Reshaping a nanobody against a bacterial ABM domain

An arginine on a strand of the target, a bacterial ABM domain-containing protein, met the starting nanobody in two ways: through a backbone hydrogen bond and through packing against a valine. Beside that strand lay a helical surface mixing small, nonpolar and charged side chains.

Target sequence: MIAVIFEVTLADGGRDGYLQRAARLAEQLGTMDGFVSIERFQSLNRPDRLLSLSFWRDEAALAAWRKLESHRMAQAAGRGGLFADYRLRVAAVLRDYGMHDRHQAPPDSLEAHSA

Starting nanobody: QVQLQESGGGLVAAGGSLRLSCAASGNKFRLNAMGWYRQAPGKERELVASINNDGRTYYADSVKGRFTISRDNAKNTVYLAMASLKPEDTAVYYCAAALVTISGRRELLEPEANYWGQGTQVTVSS

Predicted complex (target, then binder):
Amino acid sequence: MIAVIFEVTLADGGRDGYLQRAARLAEQLGTMDGFVSIERFQSLNRPDRLLSLSFWRDEAALAAWRKLESHRMAQAAGRGGLFADYRLRVAAVLRDYGMHDRHQAPPDSLEAHSA
Amino acid sequence: QVQLQESGGGLVAAGGSLRLSCAASGNKFRLNAMGWYRQAPGKERELVASINNDGRTYYADSVKGRFTISRDNAKNTVYLAMASLKPEDTAVYYCAAALVTISGRRELLEPEANYWGQGTQVTVSS
Repeated sequence: MIAVIFEVTLADGGRDGYLQRAARLAEQLGTMDGFVSIERFQSLNRPDRLLSLSFWRDEAALAAWRKLESHRMAQAAGRGGLFADYRLRVAAVLRDYGMHDRHQAPPDSLEAHSA
Repeated sequence: QVQLQESGGGLVAAGGSLRLSCAASGNKFRLNAMGWYRQAPGKERELVASINNDGRTYYADSVKGRFTISRDNAKNTVYLAMASLKPEDTAVYYCAAALVTISGRRELLEPEANYWGQGTQVTVSS
């Protein structure tokens, strides 16, 4: 599983334009083979700073999306004036577990959780 | 491909009740938020109520205590129960849905909405 971590700092007045572009993006994501999920978060301390977190089956599934994403980011940064700054990270998910789903939890976390 | 089908509009006397329904079809992923906008003649479209996939709700001040939004995930349907209807509630009511919203916000923001229904007329006679 691959995580895509997109941190953006919005330019002044860029919020509605970004959200509208992001909504169109989400529609395209729903058609992509290997797309798992996406969620957006707002920084508690910086209302102009958003995090978009998406998950993908593998890098091959992500490759087609990256071509579209590169074009979209260039438009948003250039003509759109939507971003003051951005940073993108692509990471492999080493473990995936939660409060209830524990099968990938590390041994020390399993011991503490069950105690 | 995603379609929103509204039903339940009509003519009702002031003080009466109606229940709007909106069924979504054709979506591969769960819609993160669903809700209702309304537009009265000569006015801008306004958010009436919305509900997120985690069950959190938003209501416009003008409808609080009179309208209730609910969601049936198994039927992929959102409902708006409207009670104590007033002539001011007369409008076309549009179902809206978003695939992705900012987590932690209650309102379904208009720029976030991916899909819109065709609208259903609600008329409240005095």

That arginine was the target's R40. The binder's CDR3 made most of the contacts, while its CDR1 set F29 against the target's G30 and F35. Numbering is sequential along each chain, with no antibody scheme, and every substitution was in the binder. All structures and binding changes here were computed, and none was measured.

1. L to R at position 99, L to F at 109 and N to K at 114 were together predicted to be strongly affinity-reducing. L99 had rested on the target's A26 and E27, L109 had grazed its L19, and N114 had hydrogen-bonded to its A23 backbone. The variant could not be placed reliably, and no single substitution could be blamed.

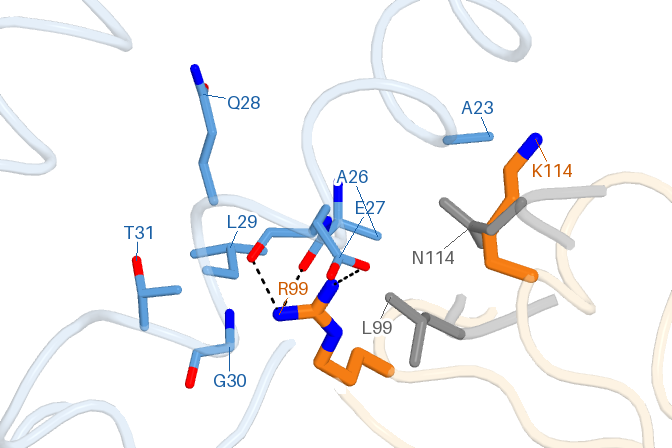
L to R at 99 and N to K at 114 near target A23, A26 and E27, with old side chains gray, new ones orange and target residues blue. Each close-up shows one of several predicted models, with close polar atoms joined by dashes; the text counts only contacts that most of the models share.

2. Swapping R to H at position 105 gave a stronger predicted binder, which became the working design. R105 had sat near another positive charge, the target's R15, whereas the mostly neutral histidine hydrogen-bonded to the target's Q42. Relief of repulsion probably helped.

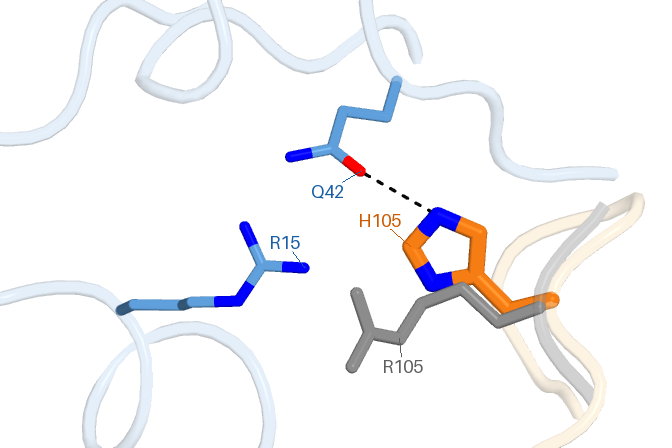
R to H at 105, with target R15 and Q42.

3. With P to F at position 111, the variant badly underperformed the working design in the model. P111 had nestled against the target's helical D16, L19 and Q20, and phenylalanine left no trustworthy pose. Its ring may have been too large, or the loop may have needed proline's rigidity.

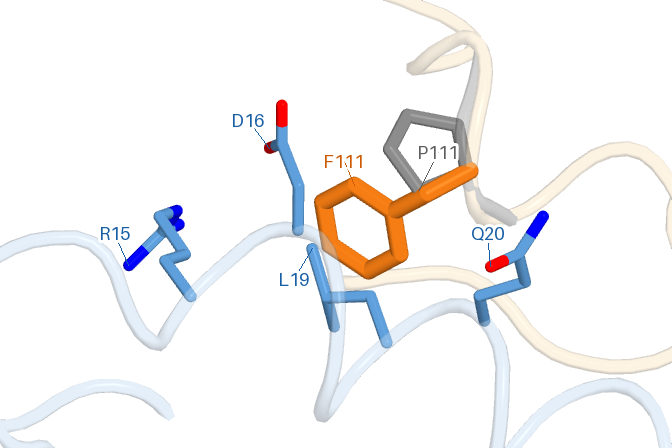
P to F at 111, overlaid on the earlier design's pose beside target D16, L19 and Q20.

4. The predicted effect of L to Y at position 109 with A to I at 113 was favorable, and both were kept. Where leucine had only brushed the target's R15 and L19, tyrosine lay against both and hydrogen-bonded to R15 and D16. Position 113 made no lasting contact either way. The binder's E112 gained a salt bridge to target R40 and its N114 a hydrogen bond to target E27, though packing loosened at target A23, A26 and E27.

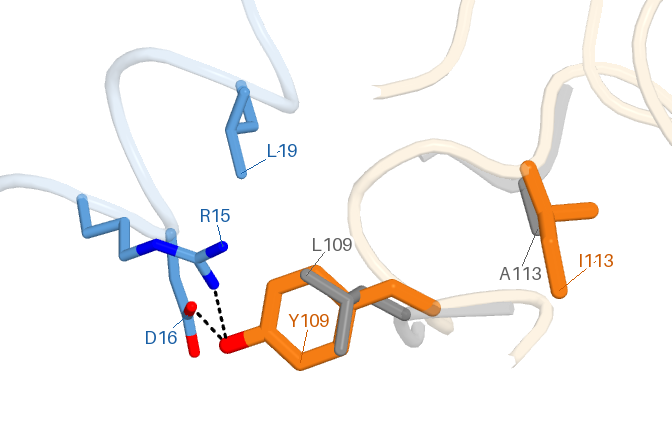
L to Y at 109 and A to I at 113, with target R15, D16 and L19.

5. Y to N at position 109 was predicted to be affinity-reducing. Asparagine held none of tyrosine's contacts, and the binder's E112 lost its salt bridge, despite extra packing by its V100 and I102. This suggested that tyrosine's reach and ring had contributed to the previous gain.

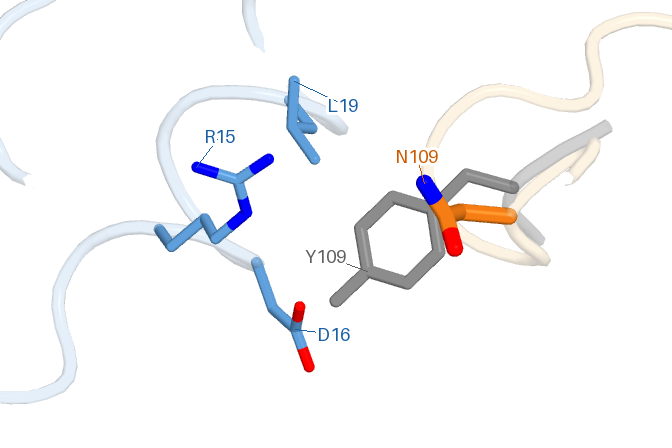
Y to N at 109, with target R15, D16 and L19.

6. Swapping S to T at position 103, P to K at 111 and N to S at 114 gave a much weaker predicted binder, with no dependable pose. S103 had bonded to the target's E39 and R40 backbone, P111 had touched its D16, and N114 had bonded to its A23 and E27. Any of these changes could have been responsible.

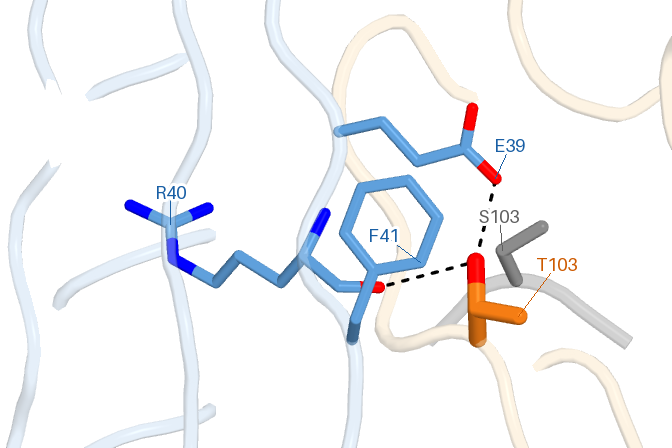
S to T at 103, with target E39, R40 and F41.

7. The set of K to Y at position 28, I to L at 113 and Y to H at 115 fell far below the working design in predicted binding, and its placement was uncertain. K28 had hydrogen-bonded to the target's G30 backbone, while the other two made little or no contact. Losing that bond was a plausible but untested cause.

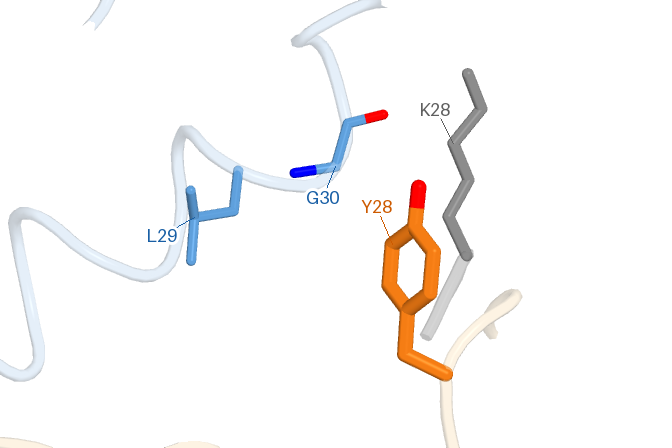
K to Y at 28, overlaid on the earlier design's pose beside target L29 and G30.

8. The effect of T to S at position 101 on computed binding was detrimental. Both residues only skimmed the target's R40, and the neighboring V100 and I102 actually gained packing. The contacts did not explain the loss.

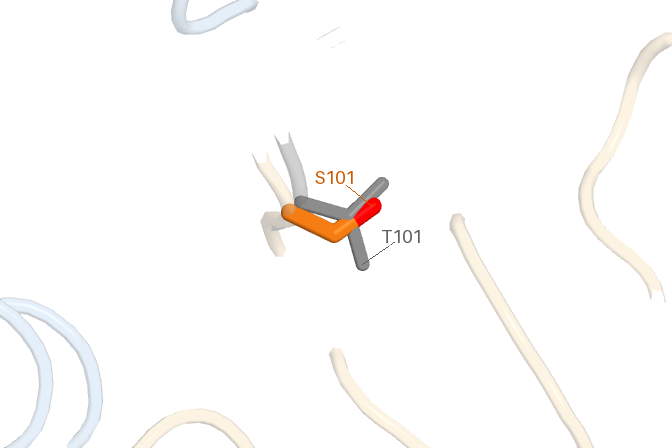
T to S at 101, with no target residue close enough to draw.

9. F to I at position 29, I to D at 102 and Y to M at 115 were jointly predicted to be strongly affinity-reducing, leaving no credible pose. F29 had covered the target's L29, G30 and F35, and I102 had lain along its R40, F41 and Q42; Y115 was peripheral. Losing the ring or burying a charge could each have been costly.

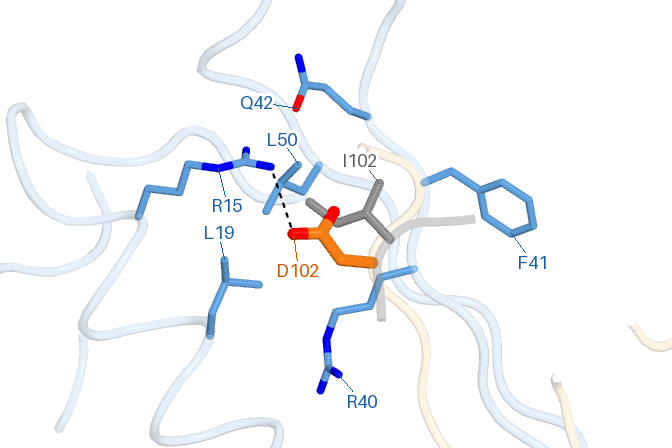
I to D at 102, with target R40, F41, Q42 and L50.

10. Swapping P to V at position 111 gave a far weaker predicted binder. Proline had leaned on the target's D16, and even compact valine yielded no reliable pose. Since every replacement here had fared badly, proline's hold on the loop's shape seemed a better explanation than size alone.

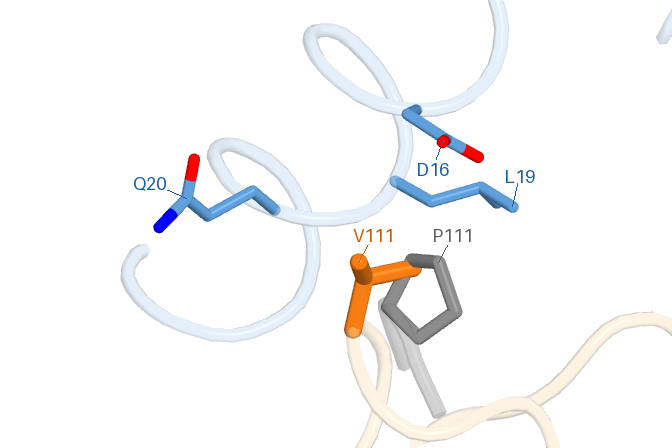
P to V at 111, with target D16, L19 and Q20.

11. With L to F at position 99, the variant underperformed the working design in the model. The ring kept the target's A26 and reached its L29 and F35, but gave up E27, to which the binder's N114 also lost its hydrogen bond. New packing, including some by the binder's V100 and Y115, apparently did not compensate.

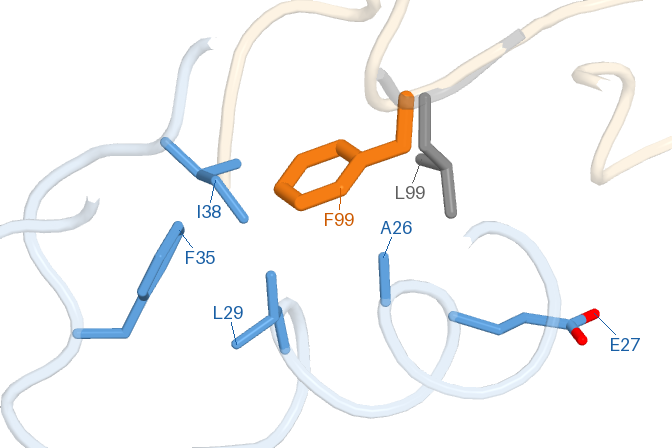
L to F at 99, with target A26, E27, L29 and F35.

12. The predicted effect of S to M at position 103, H to Q at 105 and I to V at 113 was favorable, and all were carried forward. M103 lost serine's hydrogen bond to the target's E39 but retained the packing against E39 and F41 and the backbone bond to R40. Q105, like histidine by then, just grazed the target's R15, while V113 gained a backbone hydrogen bond to its R24. The credit could not be divided.

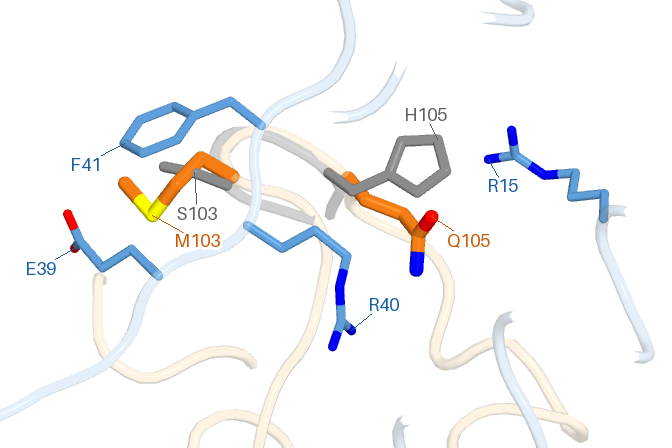
S to M at 103 and H to Q at 105, with target R15, E39, R40 and F41.

13. V to I at position 100 was predicted to be roughly affinity-neutral, so valine stayed. Isoleucine added the target's A26 and I38 to the existing R40 contact. There was apparently room for the extra carbon, but little reward.

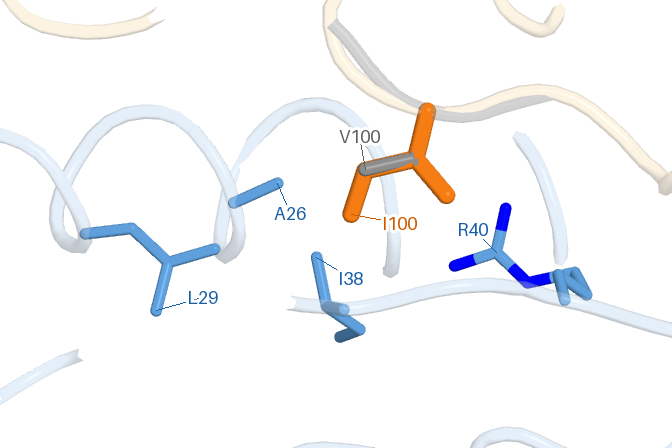
V to I at 100, with target A26, I38 and R40.

14. Swapping N to R at position 114 gave a much weaker predicted binder that could not be positioned with confidence. Asparagine had bridged the target's A23 backbone and E27. Although arginine might seem a natural partner for glutamate, this spot probably needed the short amide's geometry, consistent with the earlier lysine and serine variants.

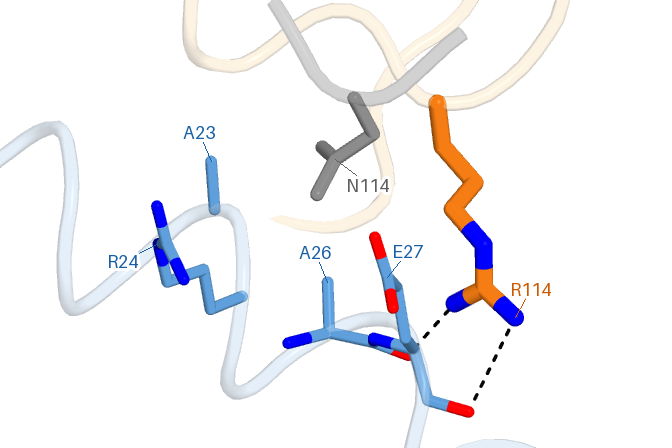
N to R at 114, with target A23, R24, A26 and E27.

15. The set of L to R at position 99, V to M at 100 and Y to F at 115 greatly underperformed the working design in the model, with no settled pose. L99 had contacted the target's A26 and E27, V100 its R40, and Y115 very little. Arginine at 99 had now appeared in two poor variants, though never alone.

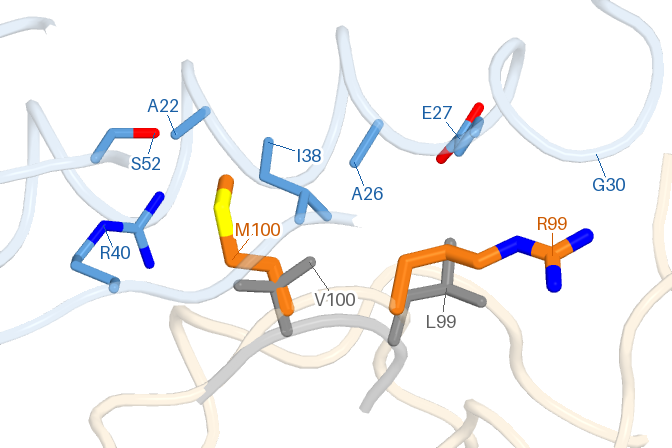
L to R at 99 and V to M at 100, with target A26, E27, I38 and R40.

16. The effect of N to Q at position 32 on predicted binding was favorable, and it was kept. Asparagine had made no stable contact, whereas glutamine, one carbon longer, hydrogen-bonded to the target's I38 backbone. The binder's V100 also settled against I38, while its P111 left target Q20. The added reach probably explained the gain.

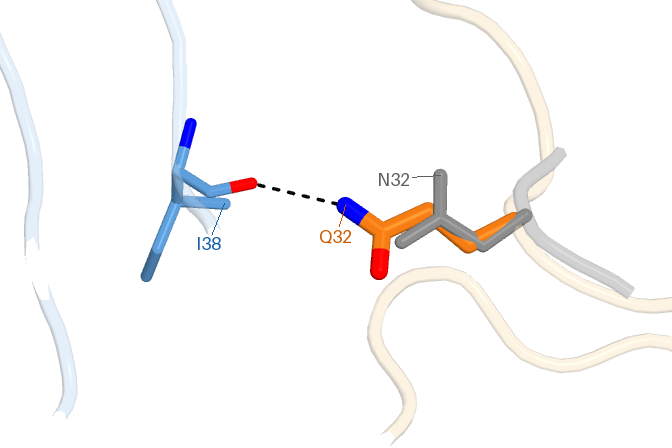
N to Q at 32, with target I38.

That variant was the best overall, with a confidently modelled interface and far better predicted binding than the start. It carried Q32, M103, Q105, Y109 and V113.

Final nanobody: QVQLQESGGGLVAAGGSLRLSCAASGNKFRLQAMGWYRQAPGKERELVASINNDGRTYYADSVKGRFTISRDNAKNTVYLAMASLKPEDTAVYYCAAALVTIMGQRELYEPEVNYWGQGTQVTVSS

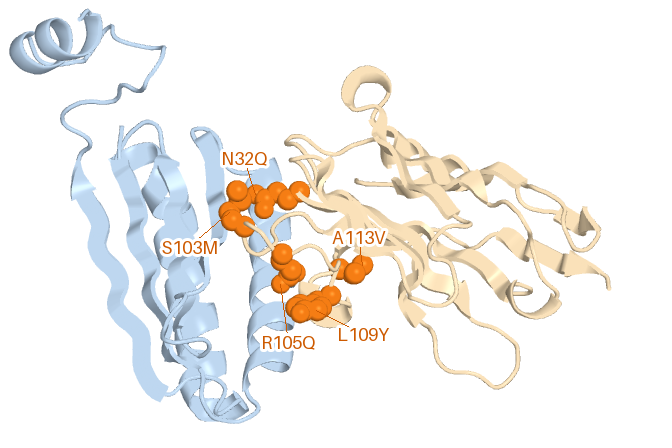
The final complex, with the target pale blue, the binder pale orange and side chains that differ from the start as orange spheres.

For this target, the predictions favored a binder that gripped both strand and helix. Along the target's I38 to Q42, that meant nonpolar side chains at binder positions 100, 102 and 103, a backbone bond from 103 to R40, and a glutamine at 32 reaching the I38 backbone. On the helical side, it meant leucine at 99 against target A26 and E27, proline at 111 by D16, and asparagine at 114 linking A23 and E27. The binder's K28 and F29 covered the patch around target G30, though neither was tested alone. Tyrosine was preferred to asparagine at 109, although its contacts were not among those holding the final interface.

The predictions argued against replacing the binder's P111 or N114, putting a bulky ring at 99, trimming T101 to serine, or placing a positive charge near the target's R15. Charges at binder positions 99 and 102 also looked risky, but were only tried alongside other substitutions.